Working through mutations in a nanobody against a RelE/ParE family toxin

The target is a RelE/ParE family toxin of a type II toxin-antitoxin system from Bacteroidota, and the binder is a nanobody; residues are numbered sequentially along each chain.

Target sequence: MADYAFLFVPIAANEYEEAFRWYEEKSVIAADGFIVAVQEAVNAVCTHPERYRNTYKNLRELTLKKYPFNLIYYIDELNKLIIIVSIYHHKRNPRRKYTKKR

Starting nanobody, the first reference: QVKLEESGGGSVQTGGSLRLTCAASGRTGRIFAMGWFRQAPGKEREFVSGILVSGGRTGYADSVKGRFTISRDNAKNTVDLQMNSLKPEDTAIYYCAAKRTPVGGWPAEDFDYWGQGTQVTVSS

The predicted pose of the binder on its target:
């Protein structure tokens, strides 16, 4: 029974660290919540790699709970890896909105 | 800084069990994941097991799957490695490690903090 591992590319890890620092300066509670939200998203995509929407070529995305970020990834099926390529802030999307989850 | 201290090492016979514990202290609020590595004489340090600190997601090297279980105690800020059905090839120094960011995955170069190690010896 194969289980998917995950890998953050350096750009995604930098985006994570920038977001974490921003929350940490505002609120320790918010920063802790951000860690949890990222890890829950990682667990979700590793468990159900094909459940989330394919938005561009082989890229898929999942919205973090309670935080205005998407986790963007692709599946390396040969190596059973989820490659996380970005933690993307919603403000960089022109007009996508998550009305109910805000 | 984060300080990691391992305990629970020792000698056992083939088929025996040991439980390793890693205690983290210091600035632990930024830790993303913790894990165990091992290094046998003349070999490179290799990944054994890892765990995300909040989500409970775990990883195992193929050589230990089904025999080793990693777990975390959030209240005590400790990570345990339960090692069952031990074999002579499990003989090594076992190191606890922690990483601050999700960069990479489980390779040793992606971990920021390391304990001093604890010896595990499995005799025939």
């Amino acid at each position: 029974m194969a289980d998917y591992a995950f890998l953050f590319v350096p750009i995604a890890a930098n985006e994570y660290e920038e977001a974490f620092r921003w929350y940490e300066e505002k609120s320790v509670i918010a920063a802790d919540g951000f860690i949890v939200a990222v890890q829950e998203a990682v667990n979700a995509v590793c468990t159900h790699p094909e459940r989330y929407r394919n938005t561009y070529k082989n890229l898929r995305e999942l919205t973090l709970k309670k935080y205005p970020f998407n986790l963007i990834y692709y599946i390396d099926e040969l190596n059973k890896l989820i490659i996380i390529v970005s933690i993307y802030h919603h403000k960089r999307n022109p007009r996508r909105k998550y009305t109910k989850k805000r | 800084q984060v300080k990691l201290e391992e305990s629970g090492g020792g000698s056992v016979q083939t088929g025996g069990s040991l439980r390793l514990t890693c205690a983290a202290s210091g600035r632990t609020g930024r830790i993303f994941a913790m894990g165990w590595f091992r290094q046998a004489p003349g070999k490179e340090r290799e990944f054994v097991s890892g765990i995300l600190v909040s989500g409970g997601r775990t990883g195992y090297a193929d050589s230990v799957k089904g025999r080793f279980t990693i777990s975390r105690d959030n209240a005590k800020n400790t990570v345990d490695l339960q090692m069952n059905s031990l074999k002579p090839e499990d003989t090594a120094i076992y190191y606890c490690a922690a990483k601050r960011t999700p960069v990479g995955g489980w390779p040793a170069e992606d971990f920021d903090y390391w304990g001093q190690g604890t010896q595990v010896t499995v005799s025939s």

Every structure and every ranking described here was computed by a model, and none was measured in an experiment.

Trial 1 made the mutation Leu52→Ser in CDR2 of the nanobody. Leu52 lay against the target's Phe6, on a strand, and Gln39, on a helix. The variant ranked far lower than the reference, which was kept. The model could not place Ser52 reliably against the target. A likely reason is that serine is too small and too polar to replace leucine's greasy contact with Phe6.

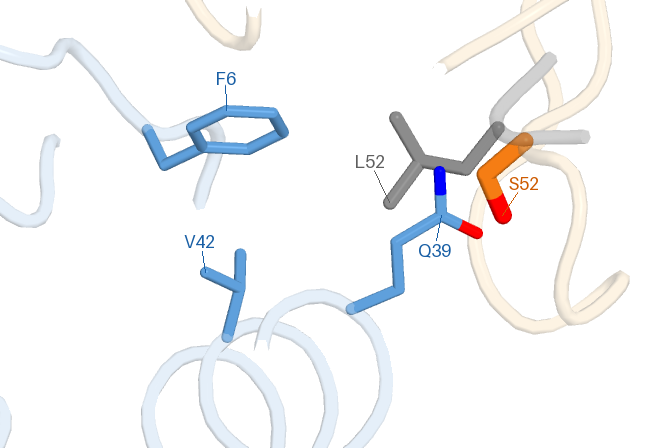
Leu52→Ser near the target's Phe6, Gln39 and Val42, with the old side chain in gray, the new one in orange and the target's residues in blue. These views use one predicted model apiece and draw its polar contacts as dashes; the text counts only contacts that most of the models share.

Trial 2 turned to CDR3 with the mutation Pro102→Phe. Pro102 touched two aromatic residues of the target, Phe8 and Tyr16. By the score the variant was far inferior, and the reference stood. No dependable placement emerged for Phe102, so its contacts cannot be described. Phenylalanine is much larger than proline, and the space between the two chains may not have admitted it.

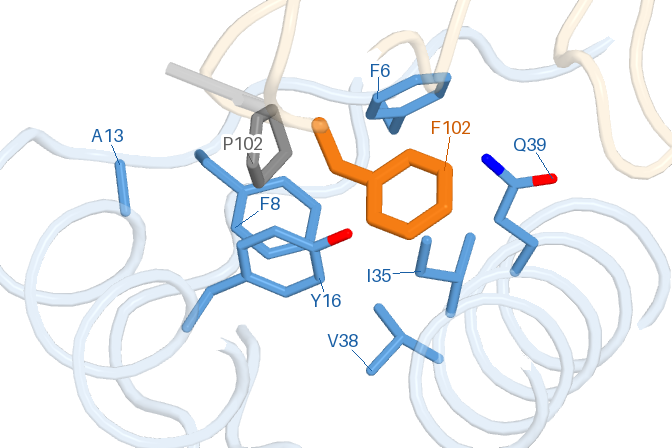
Pro102→Phe, with the variant laid onto the earlier design's pose, near the target's Phe8, Ala13 and Tyr16.

Trial 3 made the mutation Gly104→Asp, also in CDR3. Gly104 has no side chain; its backbone was hydrogen-bonded to the backbone of the target's Phe8. The variant was predicted to bind worse, by a plain margin, and was not carried forward. Asp104 lay against Phe6 and its side chain hydrogen-bonded to that residue's backbone, but the link to Phe8 was gone. Elsewhere, Leu52 lost Phe6, Arg57 lost its hydrogen bond to Asn43, and Val103 lost Ala13. The new bond probably did not repay these losses.

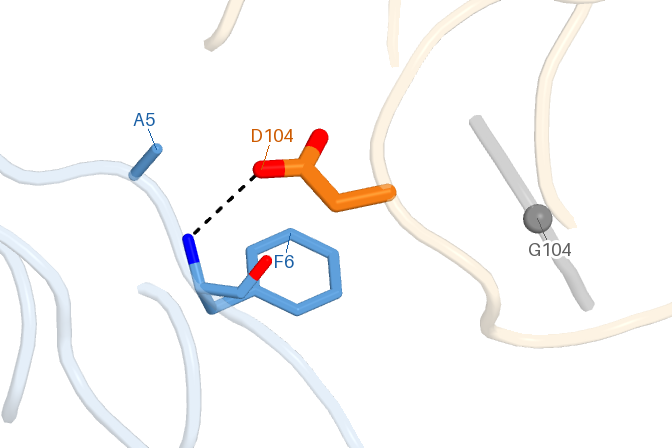
Gly104→Asp, with the old binder laid onto the new pose, near the target's Ala5 and Phe6.

Trial 4 tested Gly104→Leu, at the same position and from the same reference, so the backbone pairing with Phe8 was again at stake. In silico the variant underperformed by a wide margin, and the reference was unchanged. The model gave no trustworthy position for Leu104. Leucine lacks aspartate's charge, so charge alone cannot explain the trouble here; the bulk of any side chain is a likelier common cause.

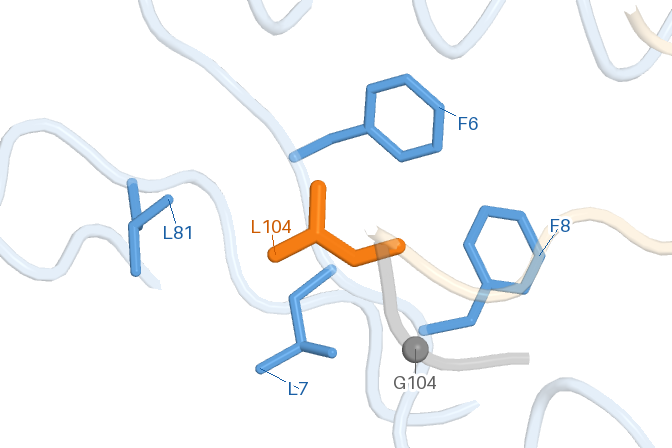
Gly104→Leu near the target's Phe6, Leu7 and Phe8.

Trial 5 made the mutation Phe32→Met in CDR1. The ring of Phe32 sat among the target's Phe6, Tyr16 and Gln39, and its backbone hydrogen-bonded to Gln39. The mutation was predicted to be severely harmful, and Phe32 was retained. Met32 had no reliably modelled contacts. Methionine is also hydrophobic but has no aromatic ring, which suggests that the ring itself mattered beside Phe6 and Tyr16.

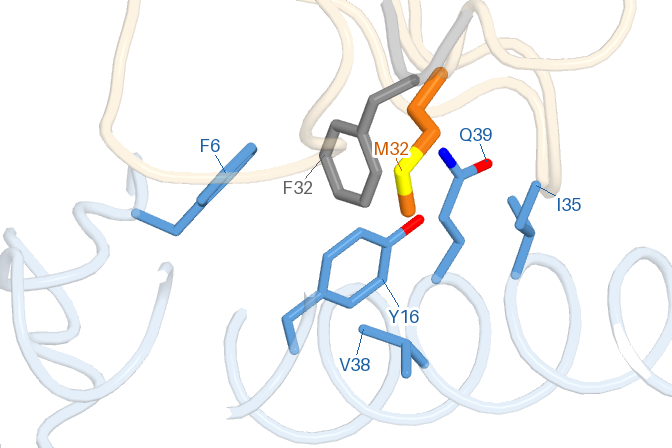
Phe32→Met, with the variant laid onto the earlier design's pose, near the target's Phe6, Tyr16 and Gln39.

Trial 6 made the mutation Arg100→Lys in CDR3. Arg100 formed a salt bridge with the target's Glu17, on a helix. The change was predicted to be harmless: the variant ranked level with the reference, which was not replaced. Lys100 kept the positive charge but no longer formed the salt bridge, making only slight contact with Tyr16. The salt bridge therefore seems to have contributed little to the predicted ranking.

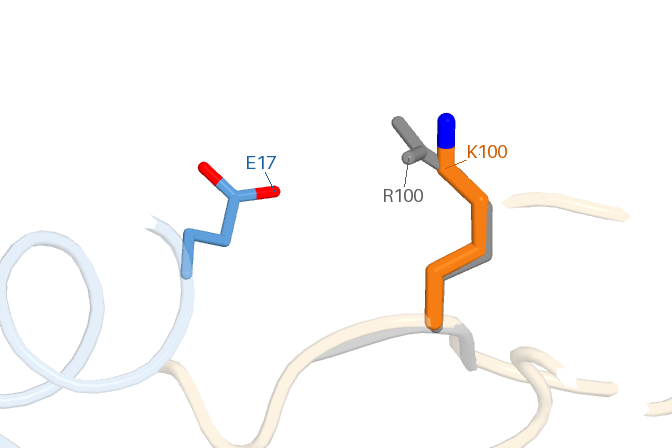
Arg100→Lys near the target's Glu17.

Trial 7 made the mutation Ser54→Met in CDR2. Ser54 rested against the target's Gln39 and hydrogen-bonded to it through both its backbone and its side chain. The variant ranked far below the reference, and serine was kept. Met54 could not be positioned with confidence. Methionine is larger than serine and cannot offer a hydroxyl to the polar Gln39, which may account for the drop.

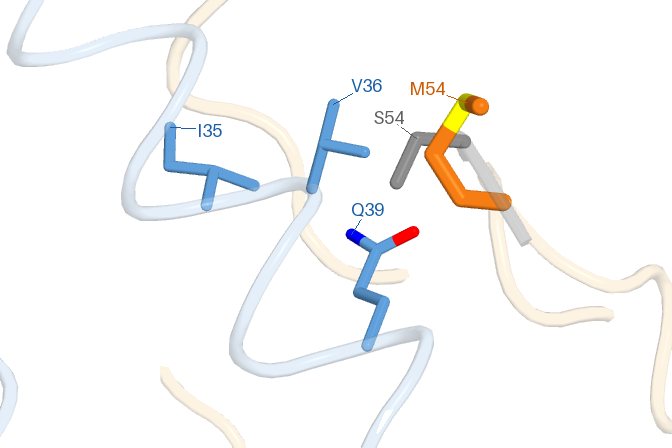
Ser54→Met near the target's Ile35, Val36 and Gln39.

Trial 8 made the mutation Val103→Asn in CDR3. Val103 touched the target's Ala13, on a helix. The variant was superior by the score, by a plain margin, and became the new reference. Yet Asn103 made only faint contact with Phe8 and Ala13, and the salt bridge between Arg100 and Glu17 disappeared. The contacts do not explain the gain.

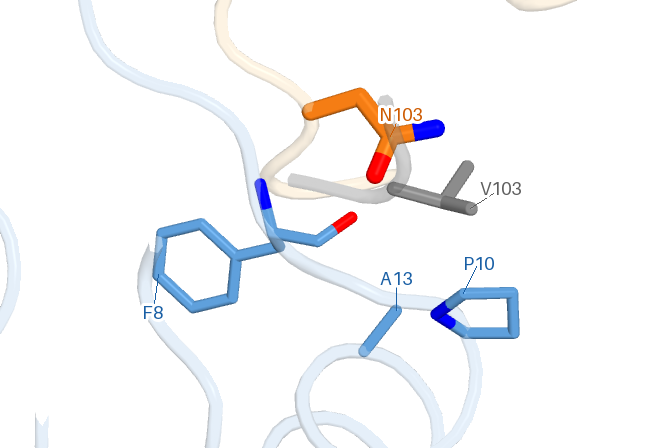
Val103→Asn near the target's Phe8, Pro10 and Ala13.

Trial 9 stayed at that position with Asn103→Leu, replacing a residue that only grazed Phe8 and Ala13. The variant outperformed the reference in silico, again plainly, and took its place. Leu103 settled against Pro10 and Ala13, a small nonpolar patch that suits a hydrophobic side chain. Other contacts shifted too: Ser54 reached Val36, Arg57 gained a hydrogen bond to Thr47 but lost touch with Phe6, and the nanobody's framework residue Lys65 formed a salt bridge with the target's Asp3.

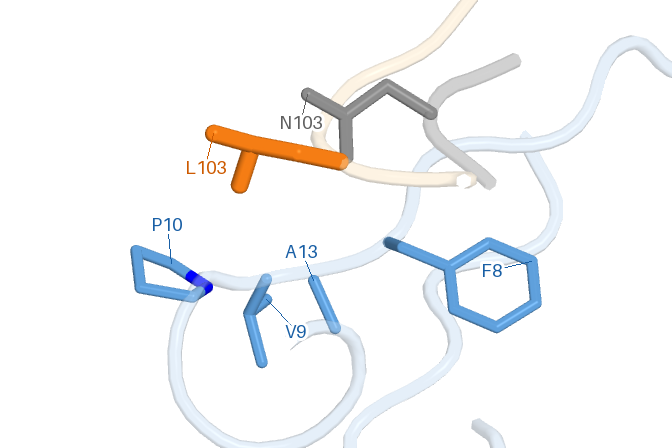
Asn103→Leu near the target's Phe8, Val9, Pro10 and Ala13.

Trial 10 tested Gly104→Leu in the new reference, where Gly104 still paired backbone to backbone with Phe8. The variant was predicted to bind far worse, and the reference held. As in the earlier background, Leu104 had no credible placement. The neighboring Leu103 had not made this position any more tolerant, which again points to a lack of room for a large side chain.

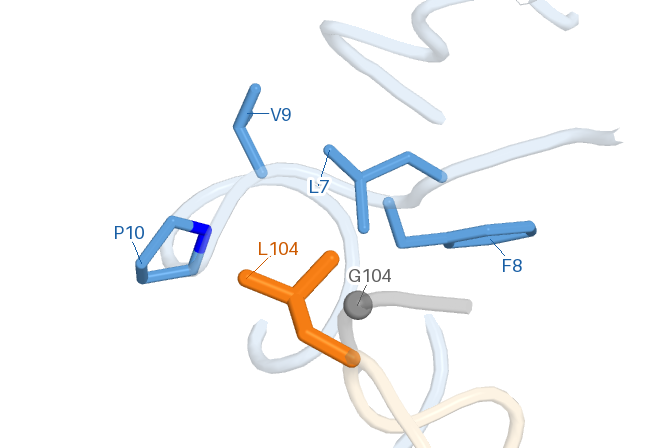
Gly104→Leu beside Leu103, near the target's Leu7, Phe8, Val9 and Pro10.

Trial 11 combined two mutations, Leu52→Gln and Gly104→Phe. Leu52 lay against Phe6 and Gln39, and Gly104 held its backbone bond to Phe8. The pair ranked far lower, and neither mutation was kept. Neither new residue could be located reliably. The trial cannot apportion the damage, although a polar side chain at 52 and a bulky one at 104 both resemble single changes that had fared badly.

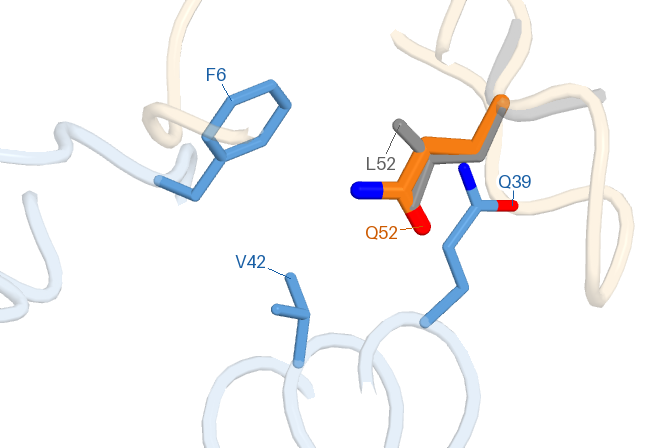
Leu52→Gln, from the pair with Gly104→Phe, with the variant laid onto the earlier design's pose, near the target's Phe6, Gln39 and Val42.

Trial 12 also combined two mutations, Leu52→Asn and Ser54→Thr. Leu52 touched Phe6 and Gln39; Ser54 touched Val36 and Gln39 and kept its backbone hydrogen bond to Gln39. By the score the pair was far inferior, and the reference remained. The model was unsure where either residue sat. Polar asparagine at 52 fits the earlier pattern of loss, but the effect of threonine at 54 cannot be separated from it.

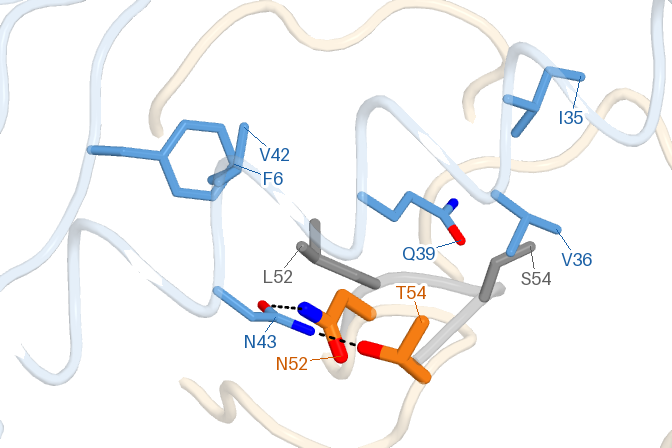
Leu52→Asn and Ser54→Thr near the target's Phe6, Val36, Gln39 and Asn43.

Trial 13 made the mutation Pro102→Ile. In this reference Pro102 touched Phe8, Ala13 and Tyr16. The mutation was predicted to be strongly harmful, and proline stayed. Ile102 touched the same three residues, while Phe32 lost its contact with Tyr16. That single loss seems too small to account for so large a drop, so the contacts leave the result largely unexplained.

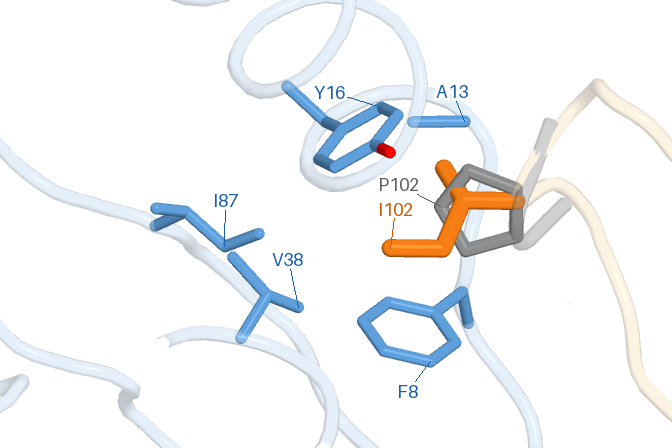
Pro102→Ile near the target's Phe8, Ala13 and Tyr16.

Trial 14 combined Gly29→Arg in CDR1 with Thr101→Ser in CDR3. Gly29 only brushed the target's Ile35, while Thr101 rested against Glu17. The pair ranked higher, by a plain margin, and became the reference. Arg29 formed a salt bridge with Asp32 and lay along Val28, both on a helix; Ser101 made only light contact with Ala13 and Glu17. The new pairing of opposite charges is a plausible source of the gain, but the mutations were not tested apart.

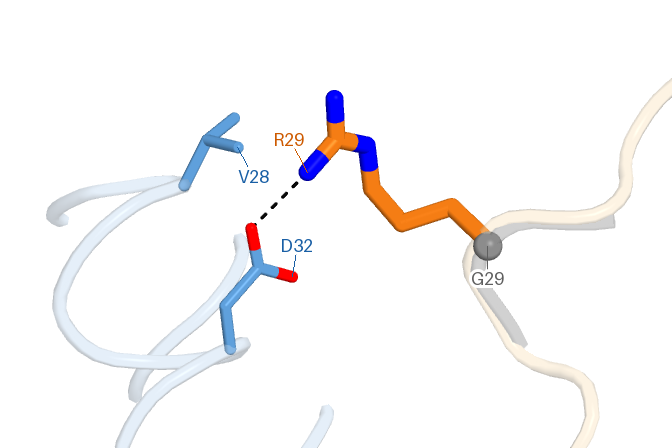
Gly29→Arg, from the pair with Thr101→Ser, near the target's Val28 and Asp32.

Trial 15 made the mutation Arg57→Asn in CDR2. The side chain of Arg57 hydrogen-bonded to the backbone of Tyr4 and to Asn43 and Thr47, and it also touched Asn43 and Cys46. The variant ranked about equal to the reference, which was retained. Asn57 kept the hydrogen bond and the contact with Asn43 only. Nearby, Ser54 gained a side-chain hydrogen bond to Gln39 but lost Val36. A shorter polar side chain apparently sufficed here.

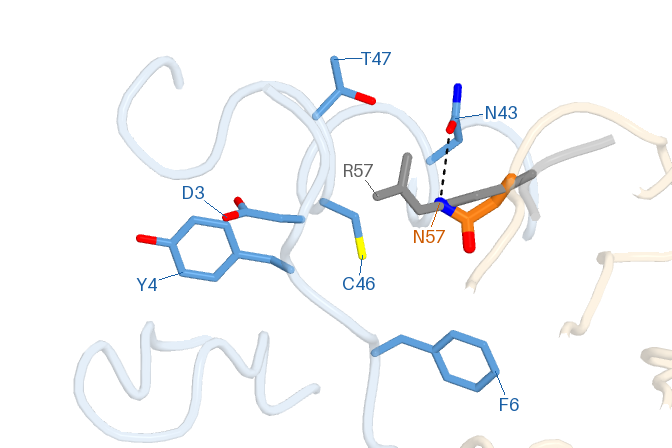
Arg57→Asn near the target's Tyr4, Asn43, Cys46 and Thr47.

Trial 16 tested Leu52→Ser in the current reference, where Leu52 touched Val42 as well as Phe6 and Gln39. In silico the variant underperformed by a wide margin, and leucine was kept. Once more Ser52 lacked a reliable placement. The result matched that in the starting design, consistent with a need for a sizeable nonpolar side chain.

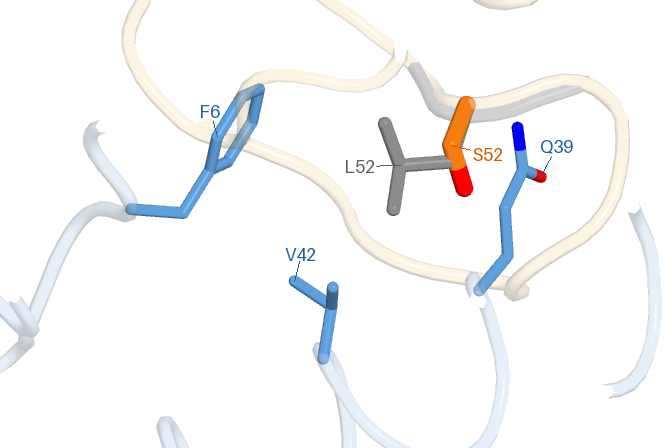
Leu52→Ser in the later background, with the variant laid onto the earlier design's pose, near the target's Phe6, Gln39 and Val42.

Trial 17 made the mutation Gly55→Leu in CDR2. Gly55 met the target through a backbone hydrogen bond to Gln39. The change was predicted to be harmless, with no real difference in rank, and the reference was not replaced. Leu55 kept that bond and touched Gln39, Glu40 and Asn43. However, Phe32 lost Phe8 and Val53 lost its backbone hydrogen bond to Gln39, which may have offset the added contacts. Those contacts were also with polar residues, which offer leucine little.

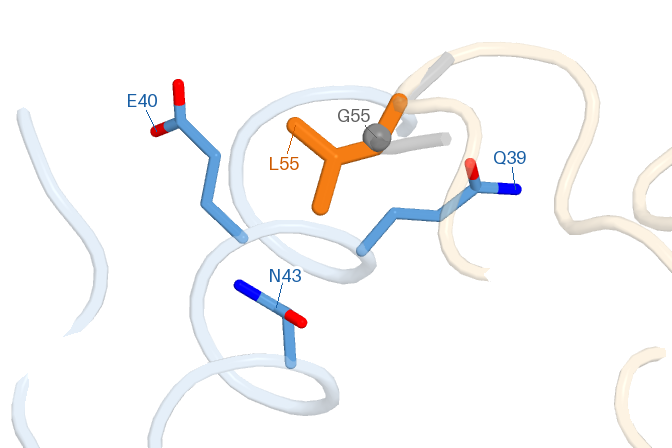
Gly55→Leu near the target's Gln39, Glu40 and Asn43.

Trial 18 made the mutation Phe32→Tyr. Phe32 now touched Phe6, Phe8, Tyr16 and Gln39, and its backbone still hydrogen-bonded to Gln39. The variant was predicted to bind far worse, so phenylalanine stayed. Tyr32 kept Tyr16, Gln39 and the backbone bond but lost Phe6 and Phe8. Around it, Leu52 lost Val42, Ser54 exchanged Val36 for a side-chain hydrogen bond to Gln39, and Arg57 lost its bond to Thr47. Tyrosine keeps the ring but adds a polar hydroxyl, probably unwelcome in so greasy a site.

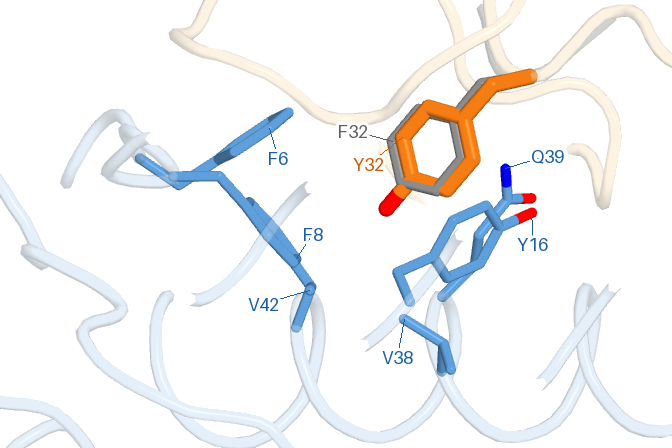
Phe32→Tyr near the target's Phe6, Phe8, Tyr16 and Gln39.

Trial 19 combined Arg57→His with Gly104→Leu. Arg57 held its hydrogen bonds to Tyr4, Asn43 and Thr47, and Gly104 its backbone bond to Phe8. The pair ranked far lower and was not adopted. His57 touched Phe6, Asn43 and Cys46 but formed none of arginine's hydrogen bonds, and Phe32 lost Phe8. Leu104 kept the backbone bond, so losing that bond cannot be the cause here. Leucine at 104 had done badly alone, whereas the share due to histidine is unknown.

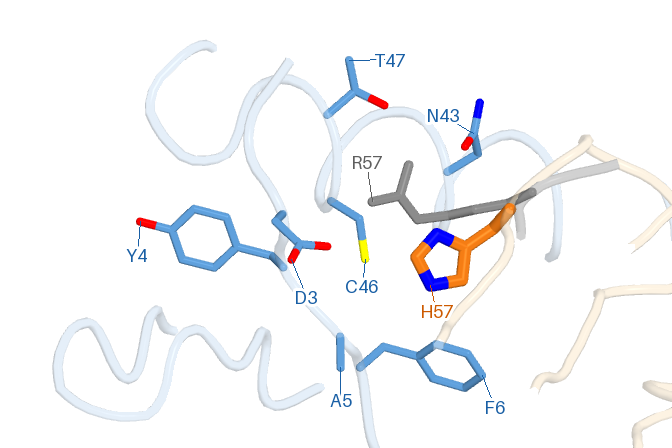
Arg57→His, from the pair with Gly104→Leu, near the target's Tyr4, Phe6, Asn43, Cys46 and Thr47.

The best design overall was therefore the reference set in trial 14. It carries Gly29→Arg, Thr101→Ser and, relative to the start, Val103→Leu, and it ranked far higher than the starting nanobody.

Best design: QVKLEESGGGSVQTGGSLRLTCAASGRTRRIFAMGWFRQAPGKEREFVSGILVSGGRTGYADSVKGRFTISRDNAKNTVDLQMNSLKPEDTAIYYCAAKRSPLGGWPAEDFDYWGQGTQVTVSS

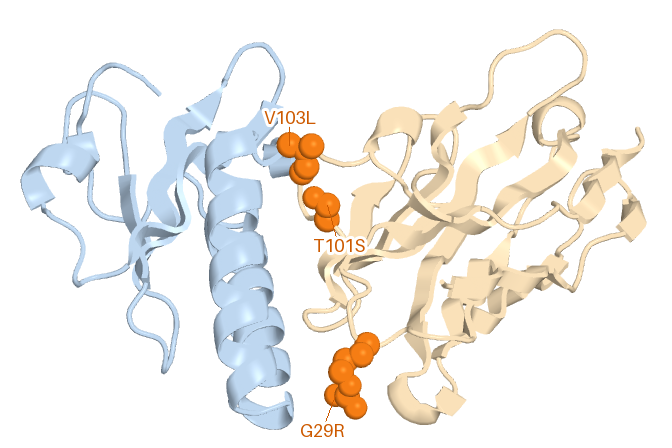
The whole complex, with the target in pale blue, the nanobody in pale orange, and the changed residues Arg29, Ser101 and Leu103 as orange spheres.

What this target wants from a binder, as far as the predictions go, is first a hydrophobic core. Position 32 favors phenylalanine against Phe6, Phe8 and Tyr16: methionine lacked the ring, tyrosine added a hydroxyl, and both ranked far lower. Position 52 favors leucine against Phe6, and serine there failed in two backgrounds. Position 102 favors proline, for reasons the contacts do not settle. Position 103 favors leucine against Pro10 and Ala13, although asparagine also outranked valine.

Next, the predictions favor keeping position 104 as glycine, since every larger residue tried there ranked lower, alone or in a pair. Position 54 favors small, polar serine beside Gln39; methionine did badly, and threonine was tested only alongside a change at 52. Positions 55, 57 and 100 were more forgiving: leucine, asparagine and lysine, respectively, left the ranking about the same. Histidine at 57 remains unresolved.

Finally, the target's acidic residues offer partners for positive charge. Arginine at 29, facing Asp32, is a promising choice, though its benefit was never separated from that of serine at 101. Such a charge is not always valuable, since the salt bridge from Arg100 to Glu17 proved dispensable. The changes to avoid are polar substitutions in the hydrophobic core and bulk at position 104.